# A minibinder on the tryptophan face of a Herbaspirillum invasion protein

A tryptophan is the landmark of this site on an invasion protein from Herbaspirillum. It sits beside a short loop, near a helix that mixes hydrophobic side chains with arginines. A 70-residue minibinder was placed across this surface and edited step by step, each variant being compared with the current lead. All structures were model-generated, and their effects on binding were predicted rather than measured.

Target sequence: MYRPYKALILGATLASTLCAAPAGAANLCFEQAGARYGVSPLILQAIAQQESGMNPRALNRNRNGTRDIGIMQINSSWLGFLARYRISESDLLDACTNIHVGAWILGSNFQRMGVSWEALGAYNAVSPEKRARYATQVIARLRHLLREAR

Starting binder: MKKFSKFRYIFSLEFMKELLEEYKKSTDSEEKKIFLEVFLLLLQEFFKQNNASEEEKRKIIKEFIRKLNQ

The two are predicted to dock like this:
């Protein structure tokens, strides 16, 4: 059961802790966000690799005027909602904040749609064909991460 | 055999079943290699994190082999 208000407050609290995160701290944020929202940290890392190449400063403009922001490519349409939790567009350039929001979105998909291929694909796409394609791309990234973790 | 619910945020048997179904459905040999390798790596990690006995491993592997042959 997700409640964006409660989950994002907890995520934002963790993301707002004092120290500037060094590069290794992003891995800890994946583990923390994964535990918090009930999703695999390795799948989150695979999504971050697929979406931005692990770049916390990635910014892409969409044809509809929205932007995809940060390491997990959070769509700017979320900013109105995120403002209630004091998360601004500039906050989404912080890797840990961005990872927590992405994990919340993915966890919400799993809760709504079950732990499924379709729910994974829904992170990026609406149509079933595009969802399946995206999920396959993420799994290919996951293979790479699993080989390295050995 | 104890419940594996603590494994939820890393990987679950449910997701491994989904991956196996995608393996069976795929007609692309490179996709199938990817899905199978990821499945095997996740299964290995699942056994390690749950300290699965050899008997538990055999039961779970037998069930997945059965699903592959359906």
């Amino acid at each position: 059961m997700y409640r964006p208000y409660k989950a994002l407050i907890l995520g934002a609290t963790l993301a707002s802790t004092l120290c500037a995160a060094p590069a290794g701290a992003a891995n800890l944020c994946f583990e923390q966000a994964g535990a918090r929202y009930g999703v695999s940290p390795l799948i989150l890392q695979a999504i971050a690799q697929q979406e931005s190449g692990m770049n916390p400063r990635a910014l892409n403009r969409n044809r509809n005027g929205t932007r995809d922001i940060g390491i997990m490519q959070i769509n700017s349409s979320w900013l109105g909602f995120l403002a209630r939790y004091r998360i601004s567009e500039s906050d989404l350039l912080d890797a840990c904040t961005n990872i927590h929001v992405g994990a919340w979105i993915l966890g919400s998909n799993f809760q709504r749609m079950g732990v499924s291929w379709e729910a994974l694909g829904a992170y990026n796409a609406v149509s079933p064909e595009k969802r399946a394609r995206y999920a396959t791309q993420v799994i290919a990234r996951l293979r790479h991460l699993l080989r390295e973790a050995r | 055999m104890k419940k594996f619910s603590k494994f939820r945020y890393i990987f679950s048997l449910e997701f491994m079943k989904e991956l196996l179904e995608e393996y069976k459905k795929s007609t692309d040999s490179e996709e199938k290699k990817i899905f199978l390798e990821v499945f095997l790596l996740l299964l290995q990690e699942f056994f390690k994190q749950n300290n699965a006995s050899e008997e538990e491993k055999r039961k779970i592997i037998k069930e997945f082999i059965r699903k592959l042959n359906q």

## Around the target's Trp117 and Ile139

Step 1 was L19I+E22P, and the predicted binding verdict was strongly unfavorable. Leu19 and Glu22, in the binder's first helix, had both rested against the target's Trp117, but the variant could not be placed reliably. Proline lacks the backbone NH that a helix needs, and isoleucine branches close to the backbone. Either could have disturbed this contact, so the starting design remained the current lead.

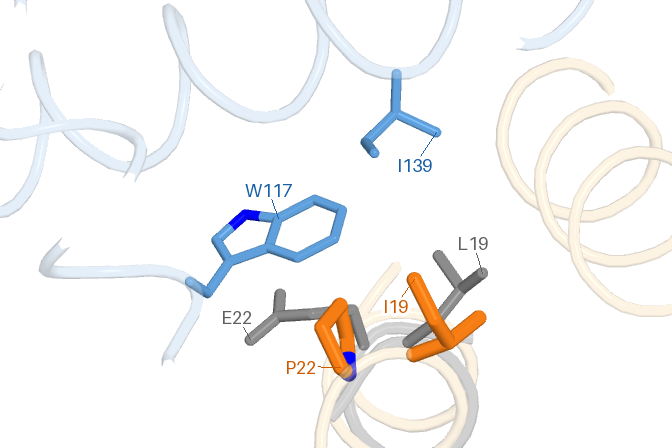
L19I+E22P, laid onto the earlier pose near the target's Trp117 and Ile139, with old side chains gray, new ones orange and target residues blue. Each close-up shows one of several predicted models, with close polar atoms joined by dashes; the text counts only contacts that most of the models share.

In step 2 the binder took on E14W+I34D, and its predicted engagement was severely impaired. Its Glu14 had only grazed the target's Val115, whereas Ile34, in its second helix, had covered the target's Ile139, Ala140 and Arg143. No dependable binding geometry emerged, and the pair was dropped. Burying a charged aspartate on that largely nonpolar patch would probably be costly, though the bulky tryptophan may have contributed.

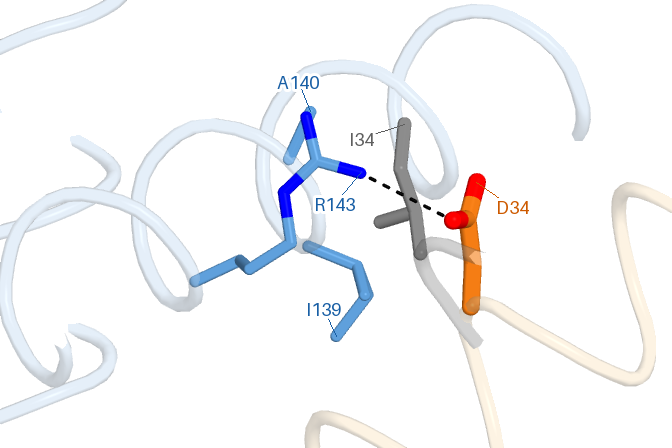
I34D beside the target's Ile139, Ala140 and Arg143.

After F35V in step 3, the binder showed a loss in predicted affinity. Its Phe35 had spanned the target's Trp117, Thr136 and Ile139, while valine reached only Trp117. The binder's Phe15 also lost touch with Trp117, although its Glu18 gained that contact and its Glu31 formed a hydrogen bond to Thr136. These gains apparently could not replace a ring that bridged two target helices, and phenylalanine stayed.

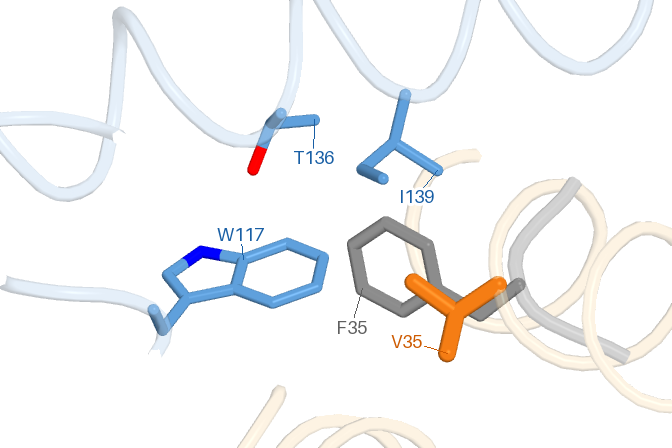
F35V among the target's Trp117, Thr136 and Ile139.

## From the target's Ile43 to its arginine-bearing helix

Step 4, F11Q+E37L, greatly weakened predicted binding and was discarded. The binder's Phe11 had lain against the target's Ser40, Ile43 and Leu142, and its Glu37 had formed salt bridges with the target's Arg143 and Arg147. The variant found no convincing position. Leucine cannot pair with a charge and glutamine is a polar substitute for a ring, but their effects could not be separated.

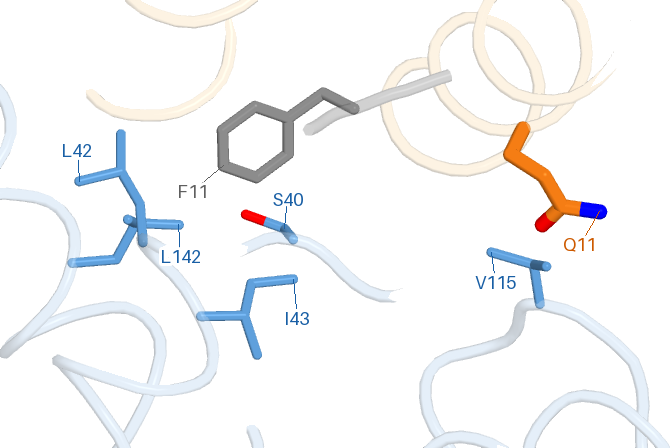
F11Q, laid onto the earlier pose near the target's Ser40, Leu42, Ile43, Val115 and Leu142.

Modeling suggested that, upon E31W in step 5, the binder lost affinity. The new tryptophan met the target's Thr136, just as glutamate had. Meanwhile the binder's Ile34 lost the target's Ile139 and Ala140, and its Phe15 lost Trp117. The large ring seems to have unsettled existing packing without finding a new partner, so it was not kept.

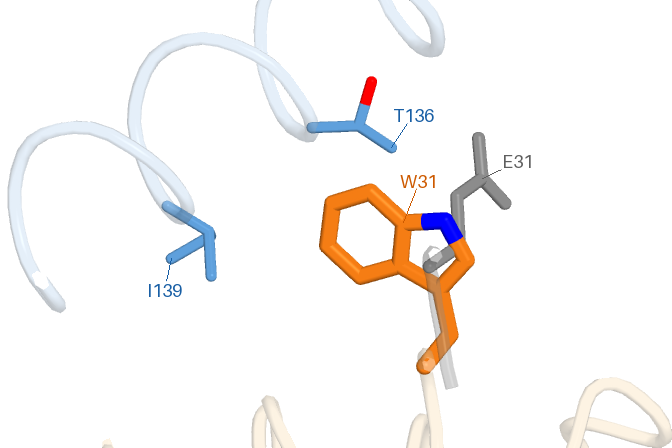
E31W near the target's Thr136 and Ile139.

With E31N+E37R made in step 6, binding was predicted to be far poorer. The edits replaced the binder's glutamate against the target's Thr136 and the one paired with Arg143 and Arg147, leaving no trustworthy model of the complex. An arginine facing arginines suggests charge repulsion, although asparagine's share was unknown. The starting design was still the current lead.

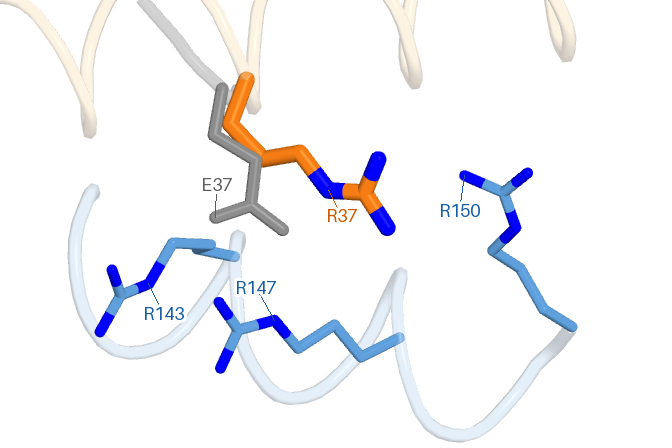
E37R facing the target's Arg143, Arg147 and Arg150.

For I34L in step 7, the predicted verdict was favorable, and this variant became the current lead. Leucine touched the same target residues as isoleucine: Ile139, Ala140 and Arg143. The contacts alone therefore did not explain the gain. Leucine branches farther from the backbone and generally suits helices better, so it may have settled more comfortably on this patch.

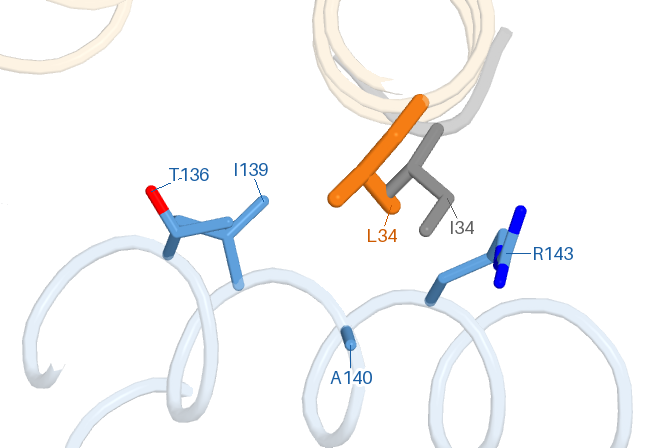
I34L beside the target's Thr136, Ile139, Ala140 and Arg143.

## The binder's first helix and the target's Leu146 patch

When the binder took on F11N in step 8, its predicted engagement was essentially preserved. Unlike in the starting model, the binder's Phe11 had no consistent partner in this comparison, and neither did asparagine. With little contact to lose, the swap apparently mattered little, and the current lead kept phenylalanine.

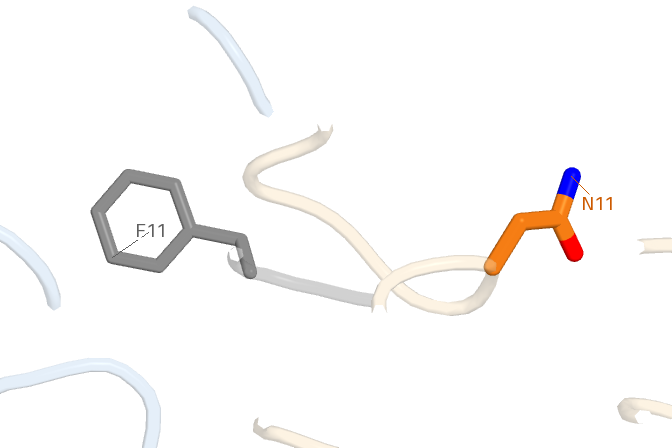
F11N, with the old binder laid onto the new pose and no target residue close enough to draw.

After E18M in step 9, the binder showed a gain in predicted affinity, and the edit was carried forward. Its Glu18 had touched the target's Ser116 and hydrogen-bonded to the backbone of Trp117. Methionine gave up that bond but lay against both residues. The binder's Phe11 also gained contact with the target's Ile43, and its Leu19 with Ile139. A flexible, nonpolar side chain beside the tryptophan probably helped the whole first helix seat more closely.

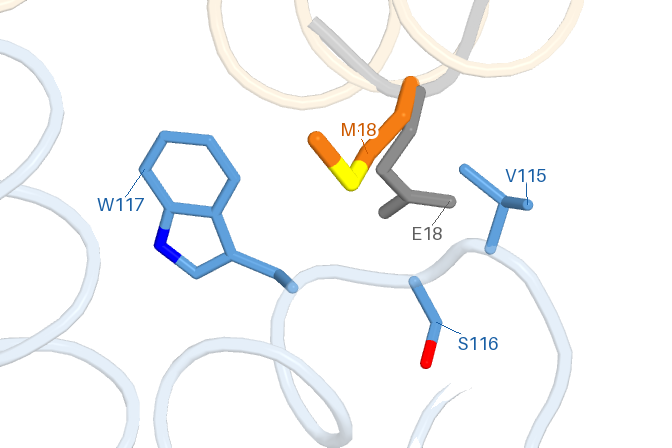
E18M beside the target's Val115, Ser116 and Trp117.

Step 10, E22K+E45Y, strengthened predicted binding and gave a new current lead. The binder's Lys22 leaned on the target's Trp117, as glutamate had. In the second helix, Glu45 had lacked a regular partner, but tyrosine reached the target's Leu42, Leu146 and Ala149. The binder's Phe15 also picked up contact with the target's Leu120. Covering an extra hydrophobic patch is a plausible explanation, though neither edit was tested alone.

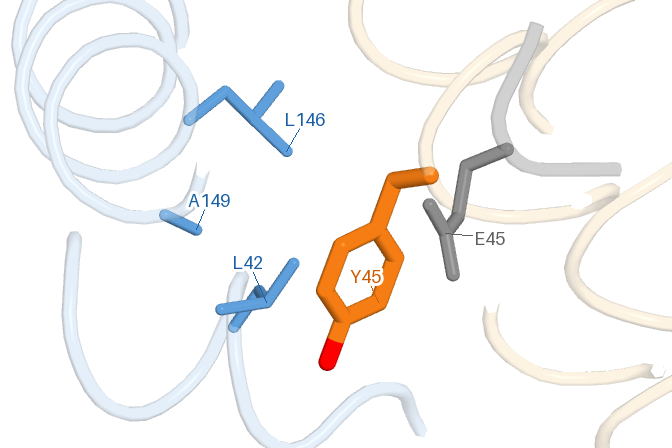
E45Y beside the target's Leu42, Leu146 and Ala149.

Step 11 returned to F11N, and modeling suggested that the binder lost affinity. By now its Phe11 was nestled among the target's Ser40, Ile43, Phe110 and Val115. Asparagine kept only Val115 of these, adding contact and a backbone-to-backbone hydrogen bond with the target's Gly38. The binder's Tyr9 gained the target's Gly34, Ala35 and Val39, but its Phe7 lost Gly38, and its Arg8 lost both Pro41 and a salt bridge to the target's Glu31.

Phenylalanine was retained. The contrast with step 8 suggests that the ring mattered once it was seated among hydrophobic neighbors, so the effect of an edit can depend on the design that receives it.

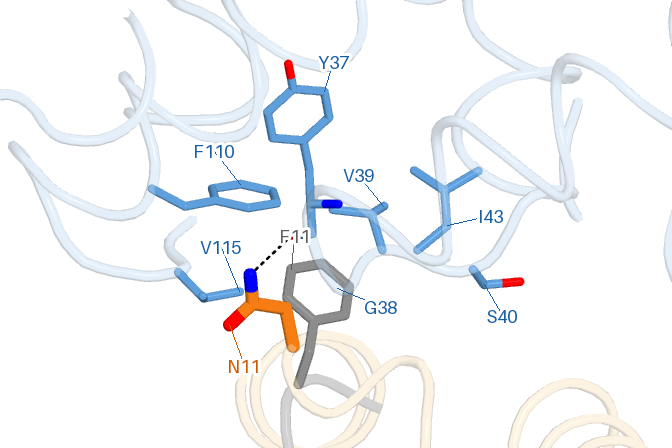
F11N near the target's Tyr37 to Ser40, Ile43, Phe110 and Val115.

## Along both binder helices

With K48F made in step 12, binding was predicted to be poorer, and lysine stayed. The binder's Lys48 had just brushed the target's Ala149, and phenylalanine held no lasting contact. So small a contact change hardly explained the loss, though an exposed ring may be less suitable here than a well-solvated lysine.

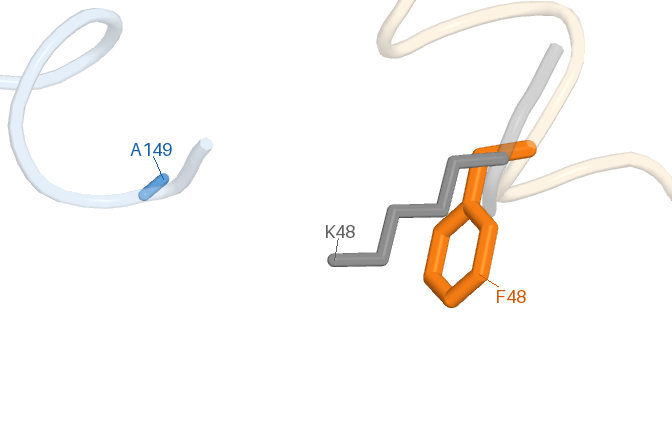
K48F near the target's Ala149.

For K32R in step 13, the predicted verdict was neutral. Neither side chain at this position in the binder's second helix engaged the target consistently. Exchanging one positive charge for another away from the contact surface would be expected to do little, and the current lead was unchanged.

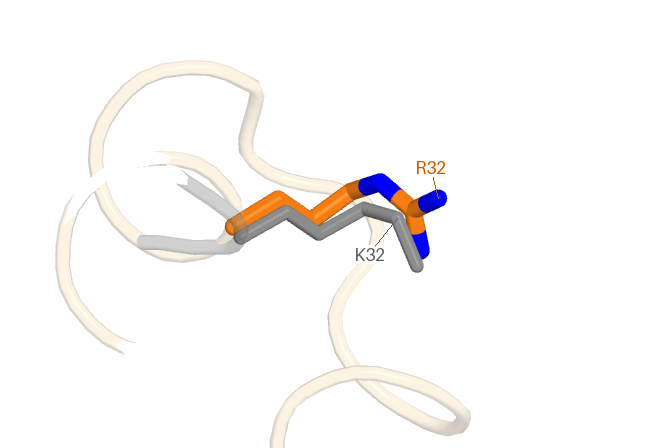
K32R, with no target residue close enough to draw.

In step 14 the binder took on F11N+S12I, and its predicted engagement was impaired. Asparagine gave up all of the ring's partners, instead touching the target's Gly38 and Val39 and hydrogen-bonding to their backbone. Ile12, replacing a binder serine with no regular partner, only skimmed the target's Ser40. The binder's Met18 gained Val115, but its Phe7 and Arg8 lost the same contacts as in step 11. Isoleucine evidently did not compensate for the missing ring, and the pair was set aside.

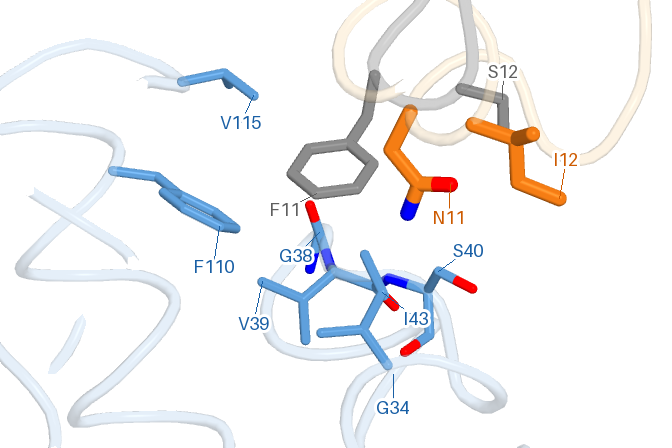
F11N+S12I near the target's Gly34, Gly38 to Ser40, Ile43, Phe110 and Val115.

After Q44E in step 15, the binder's predicted affinity was about level with the current lead's. Its Gln44 had made only glancing contact with the target's Arg150, whereas glutamate formed a salt bridge. Charges at an interface edge are already well served by water, which may explain why the pairing earned no clear gain. Glutamine stayed.

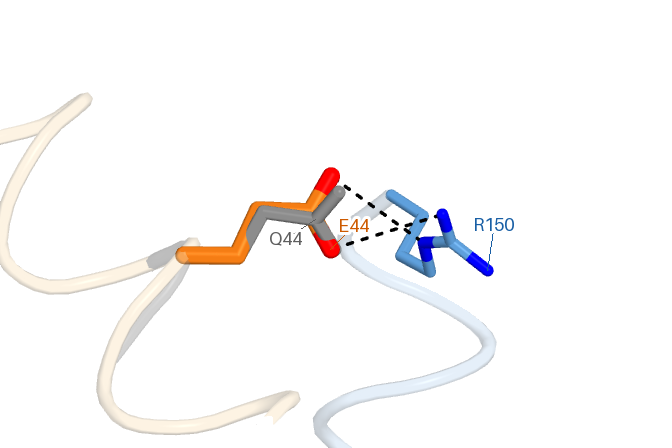
Q44E beside the target's Arg150.

Step 16, K22Y, left predicted binding roughly unchanged and was not adopted. Tyrosine lay against the target's Trp117 as lysine had, while the binder's Phe7 lost contact with the target's Gly38. Glutamate, lysine and tyrosine had all reached Trp117 from here, suggesting that an aromatic ring offered nothing special.

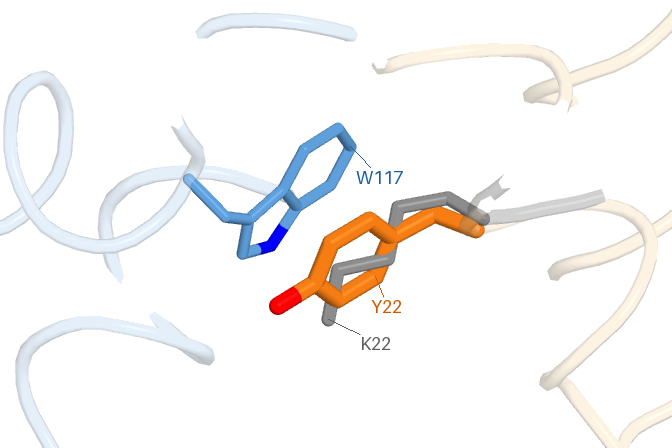
K22Y beside the target's Trp117.

## The whole interface

The best design overall came from step 10 and carried E18M+E22K+I34L+E45Y. It was predicted to bind far better than the starting design, and its interface was modeled with confidence.

Final binder: MKKFSKFRYIFSLEFMKMLLEKYKKSTDSEEKKLFLEVFLLLLQYFFKQNNASEEEKRKIIKEFIRKLNQ

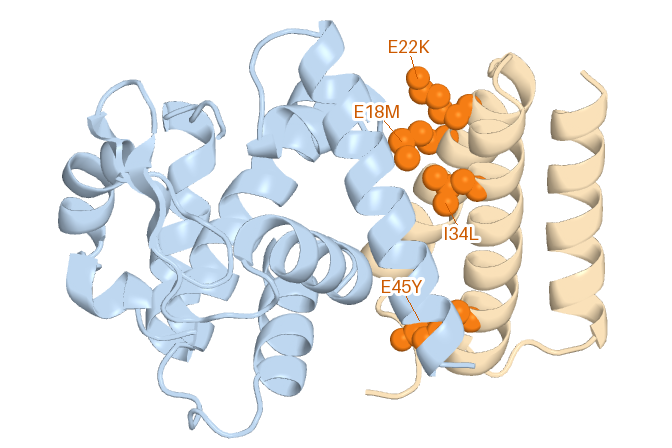
The whole final complex, with the target pale blue, the binder pale orange and side chains that differ from the start as orange spheres.

The predictions favor a broad hydrophobic face spanning both binder helices. Around the target's Trp117, they favor methionine at binder position 18 and a large ring at 35, while position 22 accepts lysine or tyrosine. Leucine suits position 34, over the target's Ile139 and Ala140, and phenylalanine suits 11 when seated against Ile43, Phe110 and Val115. The binder's Phe15, Leu19, Val38, Leu41 and Leu42 complete this face, although none was tested alone.

Two further features are worth keeping, with support from paired edits and modeled contacts: an acidic residue at binder position 37, facing the target's Arg143 and Arg147, and tyrosine at 45, covering the target's Leu42, Leu146 and Ala149.

The predictions argue against shrinking the seated rings at binder positions 11 and 35, or adding bulky aromatics at 31 and 48. Less directly, they caution against proline at 22, aspartate at 34, and a nonpolar or positive residue at 37. A new contact was no guarantee of a predicted gain, and the favored designs improved hydrophobic fit while keeping the existing packing largely intact.